# Fitting a minibinder to the strands of a DUF4265 protein

The surface this binder covers is a patch of β-strands and neighbouring loops on a DUF4265 domain-containing protein from Pseudomonadota. The 78-residue minibinder meets it mainly through its second and fourth strands, each hydrogen-bonded to a different stretch of target backbone.

Target sequence: MEKIFFKLNVVDDYPPVSMESVWSERLDSGLFRIGNIPFYTKDASLGDAVSAEVGVDGELIFKEVVVPGENSTFRIVVFDDGVNQIQKILEALVEVGCTWEGMGERFYSFNVPGDVDLDNVLVLLDKYVQANWLDYEYGMIRQ

Starting binder: MKSAFINKRYELELGSSDRKEYPYSIMLVKWNEEGTRPDGIDPIIKEFETEEEAENYLKKVDAMTDEEKEELLKELKR

Backbone model:
């Protein structure tokens, strides 16, 4: 497994980091398949095959997506009003077909497989936004 | 406990997933030289079966001496 480092475009202090690493599998082609759900980058999703360049410290720095996968990514931040609803939110999104990784208590990144209709996910997200439980943003969308 | 600092530049933070096996993880957060904001994040450096195990790992790291923490950091950065 190899780490791919994504440089992030920080505008107005967001995202809160300038770099994120993501695990990958080196392919016979020399490309790297993204192996976990990125938290901040908008450049790649789980399952994309990417190229990378070796940086000055030997790190693999993301260059471009060479073979796009079929997965999309979105992220949520859970507000105070939604904290007691987190289990319900996560279970509902898994039920419609998402998978997820979480950072801390209130920040989650979601994978939407290509055979899952994103509109079904958005119906849930819009409902939760109207309840003031969370807000969401897209990562790399492939639908 | 949801996070623990190794030093001024590196922090461990609790992560999670919907995986059935080992759903809890530790993430490595890198801070800038000034210590004013996070600068990078390195996911899934260690995995656990339960949240309690992950939190106990963070408590263990928090209790380490500075020398022990530096040795741990070398291992985590591989």
């Amino acid at each position: 497994m190899e780490k791919i480092f994504f440089k992030l475009n920080v505008v107005d202090d967001y995202p809160p980091v300038s770099m994120e690493s993501v695990w990958s599998e080196r392919l016979d082609s020399g490309l790297f398949r993204i192996g976990n759900i990125p938290f901040y980058t908008k450049d790649a999703s789980l399952g994309d095959a990417v190229s990378a360049e070796v940086g000055v410290d030997g790190e693999l720095i993301f260059k471009e997506v060479v073979v796009p996968g079929e997965n999309s990514t979105f992220r949520i931040v859970v507000f105070d009003d939604g904290v007691n609803q987190i289990q319900k939110i996560l279970e509902a999104l898994v039920e419609v077909g998402c998978t997820w990784e979480g950072m801390g208590e209130r920040f989650y990144s979601f994978n939407v497989p290509g055979d899952v209709d994103l509109d079904n996910v958005l119906v849930l997200l819009d409902k939760y936004v109207q309840a003031n439980w969370l807000d969401y943003e897209y990562g790399m969308i492939r639908q | 406990m949801k996070s623990a600092f190794i030093n001024k530049r590196y922090e461990l933070e609790l992560g999670s997933s919907d995986r059935k096996e080992y759903p809890y993880s530790i993430m490595l957060v890198k801070w800038n030289e000034e210590g004013t904001r996070p600068d990078g994040i390195d996911p899934i450096i260690k995995e656990f079966e339960t949240e309690e195990e992950a939190e106990n790992y963070l408590k263990k790291v928090d209790a380490m001496t500075d020398e022990e923490k530096e040795e741990l950091l070398k291992e985590l950065k591989r």

All structures and effects on binding here are inferred by computation, not observed in an experiment. Each step mutates the template, meaning the best design so far, and is judged against it.

## The paired strands and their loops

What happens when the fourth strand gives up two negative charges through D39N and D42W? The design ranks worse. Binder Asn39 keeps only part of the aspartate's hydrogen bonding to target Ser18. Binder Trp42 lies against target Lys3 and Phe5, but the salt bridge to Lys3 and the hydrogen bond to target Ser21 are gone. Either mutation could be responsible.

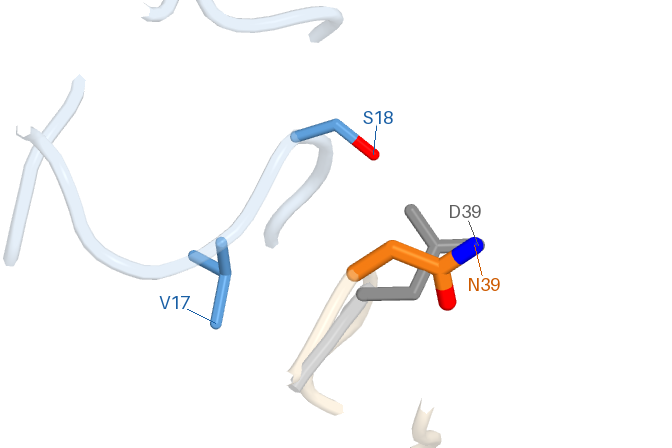
D39N beside target Val17 and Ser18, with the old side chain in gray, the new one in orange and target residues in blue. In every panel, a dashed line is a polar contact in that particular model; the discussion ignores those that don't recur across predictions.

How does the second strand take an aromatic ring, S17F? Predicted affinity falls sharply. Binder Ser17 rests against target Glu101, and the mutant cannot be placed reliably on the target. The ring may be too bulky for that spot, though there is no trustworthy structure to confirm it.

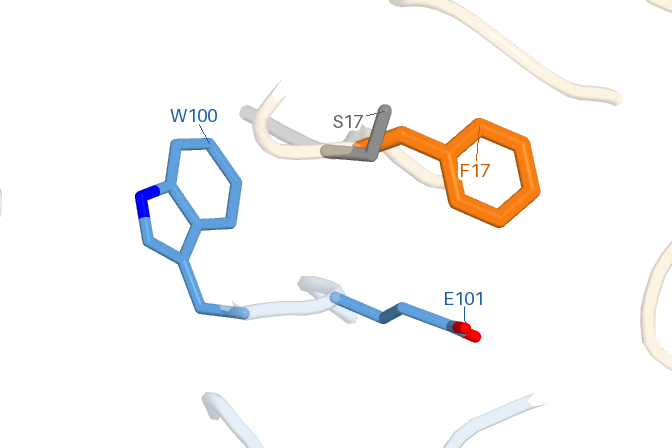
S17F with target Trp100 and Glu101.

What about R37Q and I44E, in the loops flanking the fourth strand? The ranking hardly moves, and the template stays. Binder Gln37 lacks the arginine's salt bridge to target Asp13, while Glu44 loses the isoleucine's contact with target Asn36 and its backbone bond to target Trp23. These contacts may be dispensable, or offset by new packing from binder Pro43.

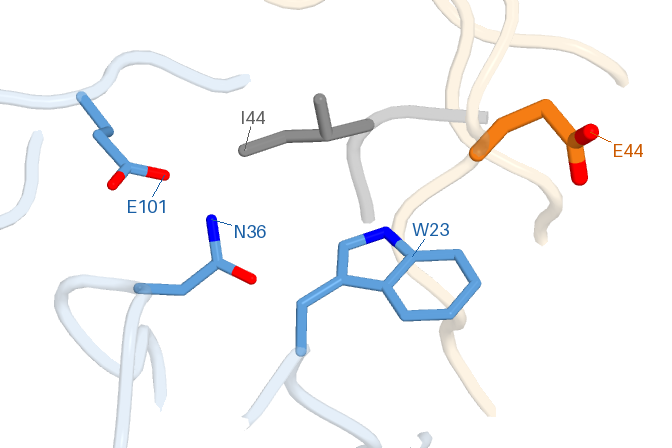
I44E with target Trp23, Asn36 and Glu101.

What follows from G15Q in the second strand with P43L in the fourth? Predicted binding is about the same, so neither is kept. Binder Gln15 reaches target Phe39 and hydrogen-bonds to Glu101, and binder Leu43 spreads across target Ser21, Val22 and Trp23, although binder Ile44 loses a backbone bond. Extra contacts need not make a better design.

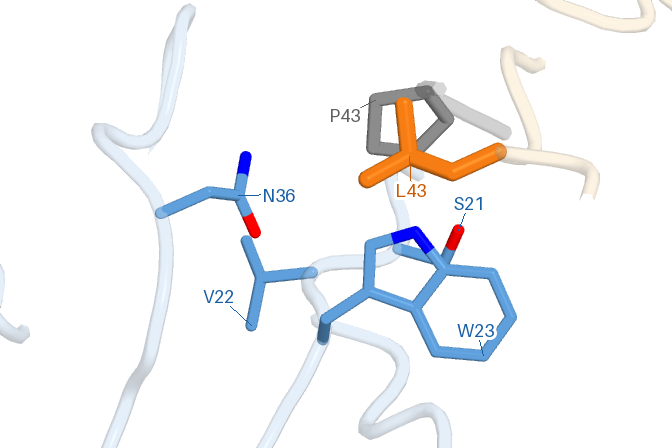
P43L with target Ser21, Val22, Trp23 and Asn36.

And if both strands gain hydrophobic bulk, through S16L and G40W? The modelled interface deteriorates severely. In the template, binder Ser16 touches target Trp100 and pairs with the backbone of Gly102, while binder Gly40 only grazes target Val17 and Met19. The mutant has no dependable binding geometry, and this step cannot separate the two mutations.

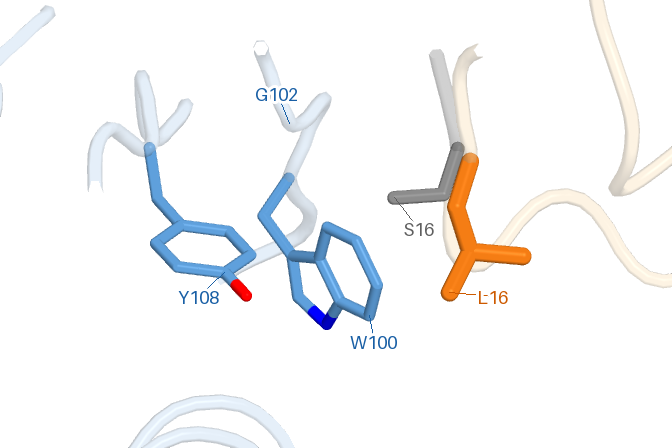
S16L with target Trp100, Gly102 and Tyr108.

## Around target Trp100 and along the fourth strand

What do two serines do, D18S in the loop after the second strand and P38S at the start of the fourth? The design ranks far better and becomes the template. Binder Ser18 keeps the aspartate's contacts with target Thr99 and Trp100, without the charge. Binder Ser38 forms backbone hydrogen bonds with target Pro16 and Ser18 and packs against Val17, where proline made little contact.

Proline has no backbone NH to donate, so replacing it plausibly helps the strands pair, even though binder Leu14 and Asp39 lose backbone bonds. Still, the credit belongs to the two mutations together.

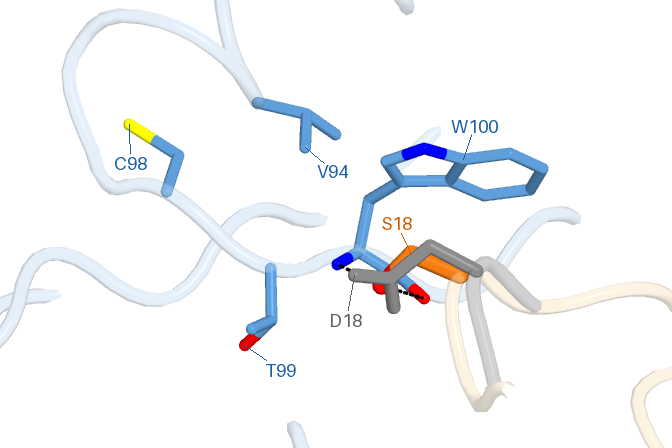
D18S with target Val94, Cys98, Thr99 and Trp100.

How does the middle of the fourth strand respond to I41K and D42Q? The modelled interaction gets much weaker. Binder Ile41 pairs with the backbone of target Met19 and Ser21 and nestles among target Val17, Glu20, Phe39 and Tyr40. Lysine exchanges all this for a contact with target Phe5, and binder Gln42 lacks the salt bridge to target Lys3. A charge probably suits the largely hydrophobic site of Ile41 poorly, although that mutation is not tested alone.

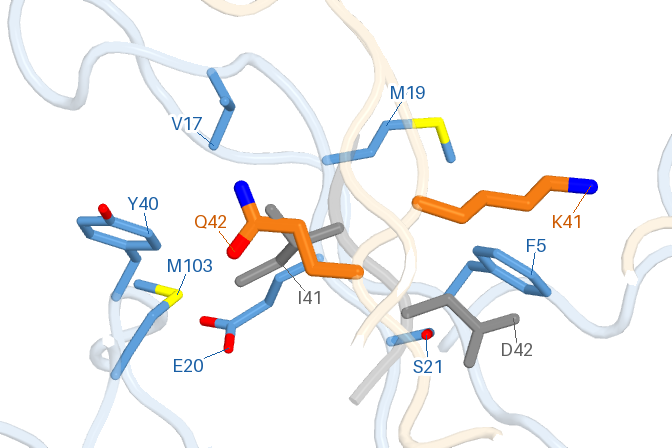
I41K and D42Q with target Phe5, Val17, Met19, Glu20, Ser21 and Tyr40.

What if the residues on either side of binder Ile41 change, with G40Y and D42I? Predicted affinity rises, and both mutations enter the template. Binder Tyr40 covers target Phe5 and Met19, which glycine has no side chain to do. Binder Ile42 trades the aspartate's polar bonds for packing against target Lys3 and Phe5. Alternate residues of a strand point the same way, so the pair seems to form one hydrophobic patch over Phe5.

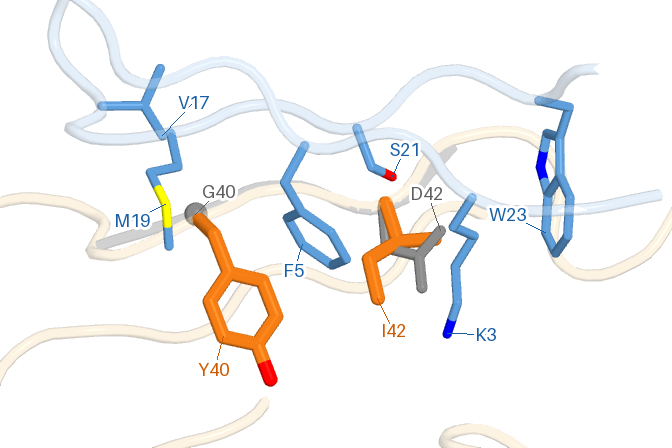
G40Y and D42I with target Lys3, Phe5, Met19 and Ser21.

With binder Tyr40 in place, what comes of restoring two starting residues, S38P and I42D? The design ranks far worse. Binder Asp42 recovers its salt bridge to target Lys3 but leaves Phe5, and binder Pro38 loses the backbone bonds to target Pro16 and Ser18. The salt bridge apparently cannot make up for the combined loss.

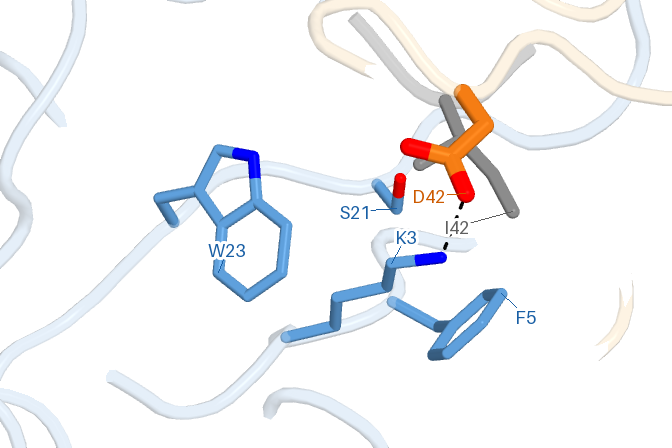
I42D with target Lys3, Phe5, Ser21 and Trp23.

What does S18L do in the binder's loop? It is predicted to weaken binding greatly. Binder Ser18 sits against target Thr99 and Trp100 and hydrogen-bonds to the latter's backbone, whereas the leucine variant yields no credible complex. Both serine and aspartate make these contacts, which suggests that the site calls for a short polar side chain.

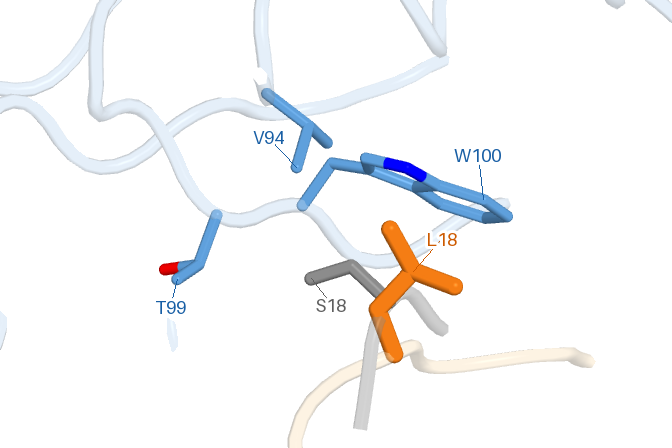
S18L with target Val94, Thr99 and Trp100.

## Opposite target Val17 and Phe5

How does a negative charge fare at the start of the fourth strand, S38E? The modelled interface improves, and Glu38 joins the template. Like serine, it bonds to the backbone of target Pro16 and Ser18 and touches Val17. The contacts do not explain the gain.

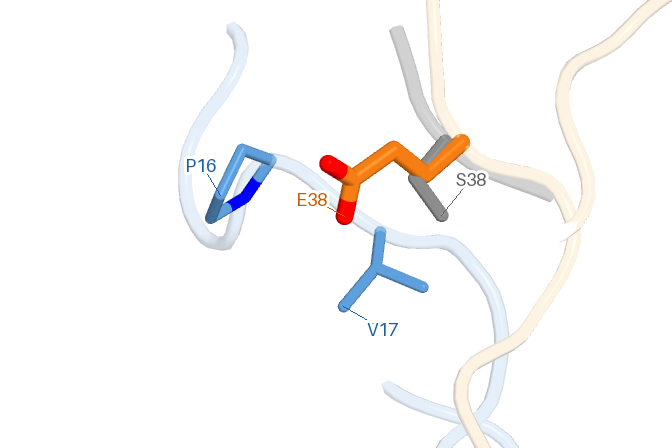
S38E with target Pro16 and Val17.

Suppose the charge moves along the strand, through E38L and I42D? Predicted affinity falls. Binder Leu38 preserves the glutamate's contacts, while Asp42 again exchanges packing against target Phe5 for polar bonds to target Lys3 and Ser21. That fits a preference for isoleucine at binder position 42, but losing the glutamate may matter too.

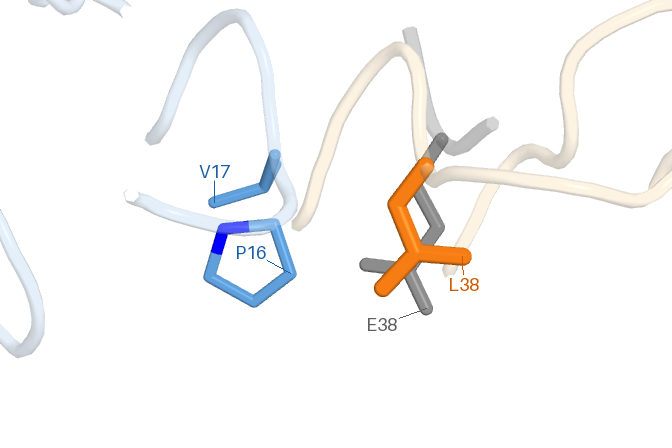
E38L with target Pro16 and Val17.

What difference does a larger ring make, Y40W? The design ranks about level, so tyrosine stays. Tryptophan covers the same target residues, Phe5 and Met19, and either ring seems to serve. This casts suspicion on S16L in the earlier pairing with G40W, although the template was different then.

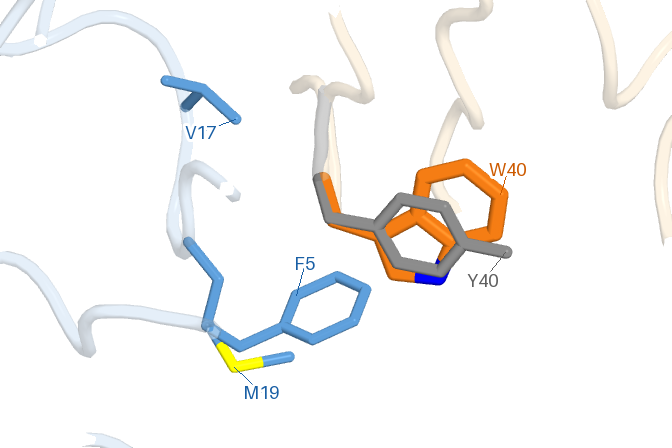
Y40W with target Phe5, Val17 and Met19.

And a proline within the fourth strand, I42P? The modelled interaction becomes far weaker. Binder Pro42 loses the packing against target Lys3 and Phe5 and merely brushes Ser21. Binder Asp39 and Pro43 also lose backbone bonds, to target Ser18 and Trp23 respectively, so proline probably distorts the strand as well.

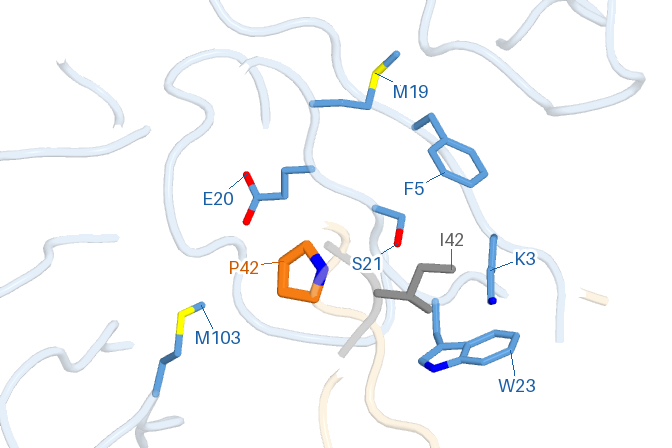
I42P with target Lys3, Phe5, Ser21 and Trp23.

## Beside the target's tryptophans

How does the second strand handle a long, charged side chain, S16R? Predicted affinity is essentially unchanged, and the template stands. Binder Arg16 retains serine's contacts with target Trp100 and Gly102 and adds a hydrogen bond to target Tyr108. The cost of ordering a flexible side chain may cancel that gain, but size alone is evidently no barrier here.

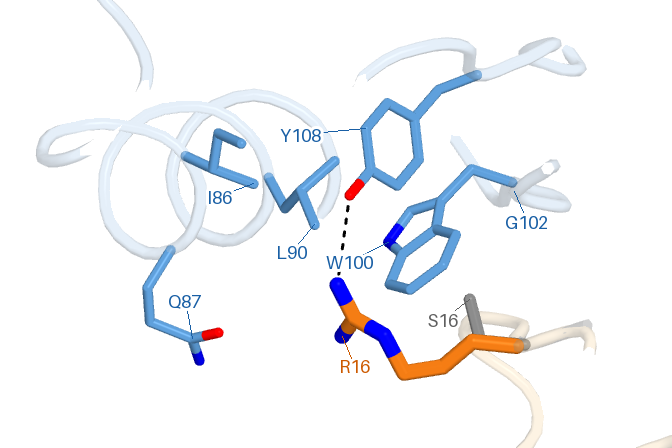
S16R with target Trp100, Gly102 and Tyr108.

What about I42L and P43A at the end of the fourth strand? Together they are predicted to weaken binding substantially. Binder Leu42 keeps target Phe5 but loses Lys3, and binder Ala43 gains packing while its backbone bond shifts from target Trp23 to Ser21. Farther off, binder Arg37 loses its hold on target Val10, Pro15 and Pro16. β-branched isoleucine and rigid proline may help position the whole strand, though their shares cannot be separated.

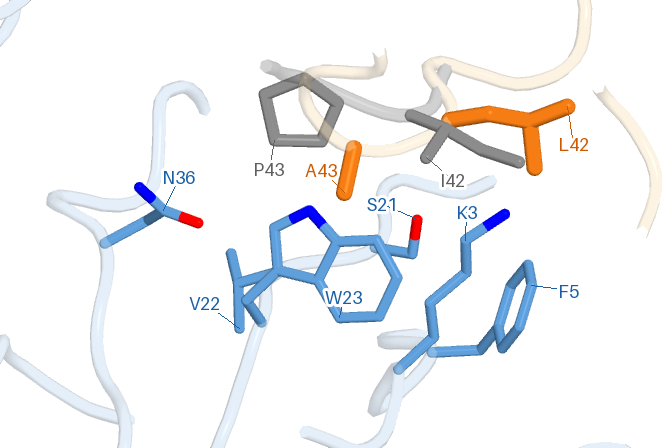
I42L and P43A with target Lys3, Phe5, Ser21, Val22 and Trp23.

## The whole interface

The best design carries D18S, P38E, G40Y and D42I, and it ranks far better than the starting binder.

Final binder: MKSAFINKRYELELGSSSRKEYPYSIMLVKWNEEGTREDYIIPIIKEFETEEEAENYLKKVDAMTDEEKEELLKELKR

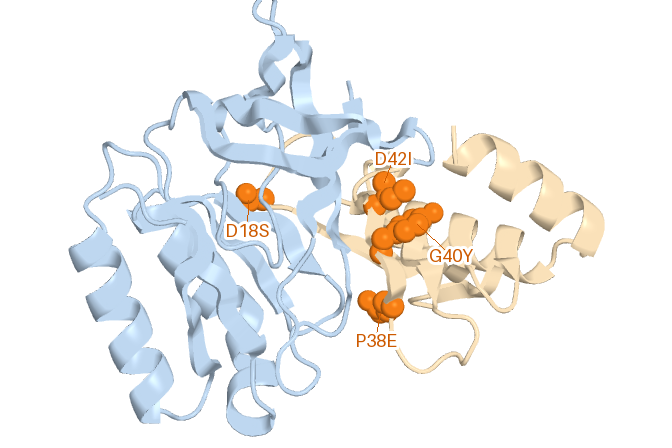
The final complex, with the target in pale blue, the binder in pale orange and side chains that differ from the start as orange spheres.

So what does this target want? The predictions favor a binder strand, positions 38 to 43, that hydrogen-bonds through its backbone along the target from Pro16 to Trp23. Binder position 38 does best with a free backbone NH, with glutamate ahead of serine. An aromatic ring at 40 and isoleucine at 42 cover target Phe5, while isoleucine at 41 packs on the strand's other face. At the second contact, around target Trp100 and Glu101, the predictions favor small polar residues at binder positions 17 and 18.

They disfavor bulky hydrophobic side chains at those two positions and proline at 42. On the evidence of paired mutations, proline at 38, lysine at 41 and a return to aspartate at 42 are also best avoided, as is I42L combined with P43A. In these models, backbone pairing and well-fitted packing appear to count for more than an added salt bridge or side-chain hydrogen bond.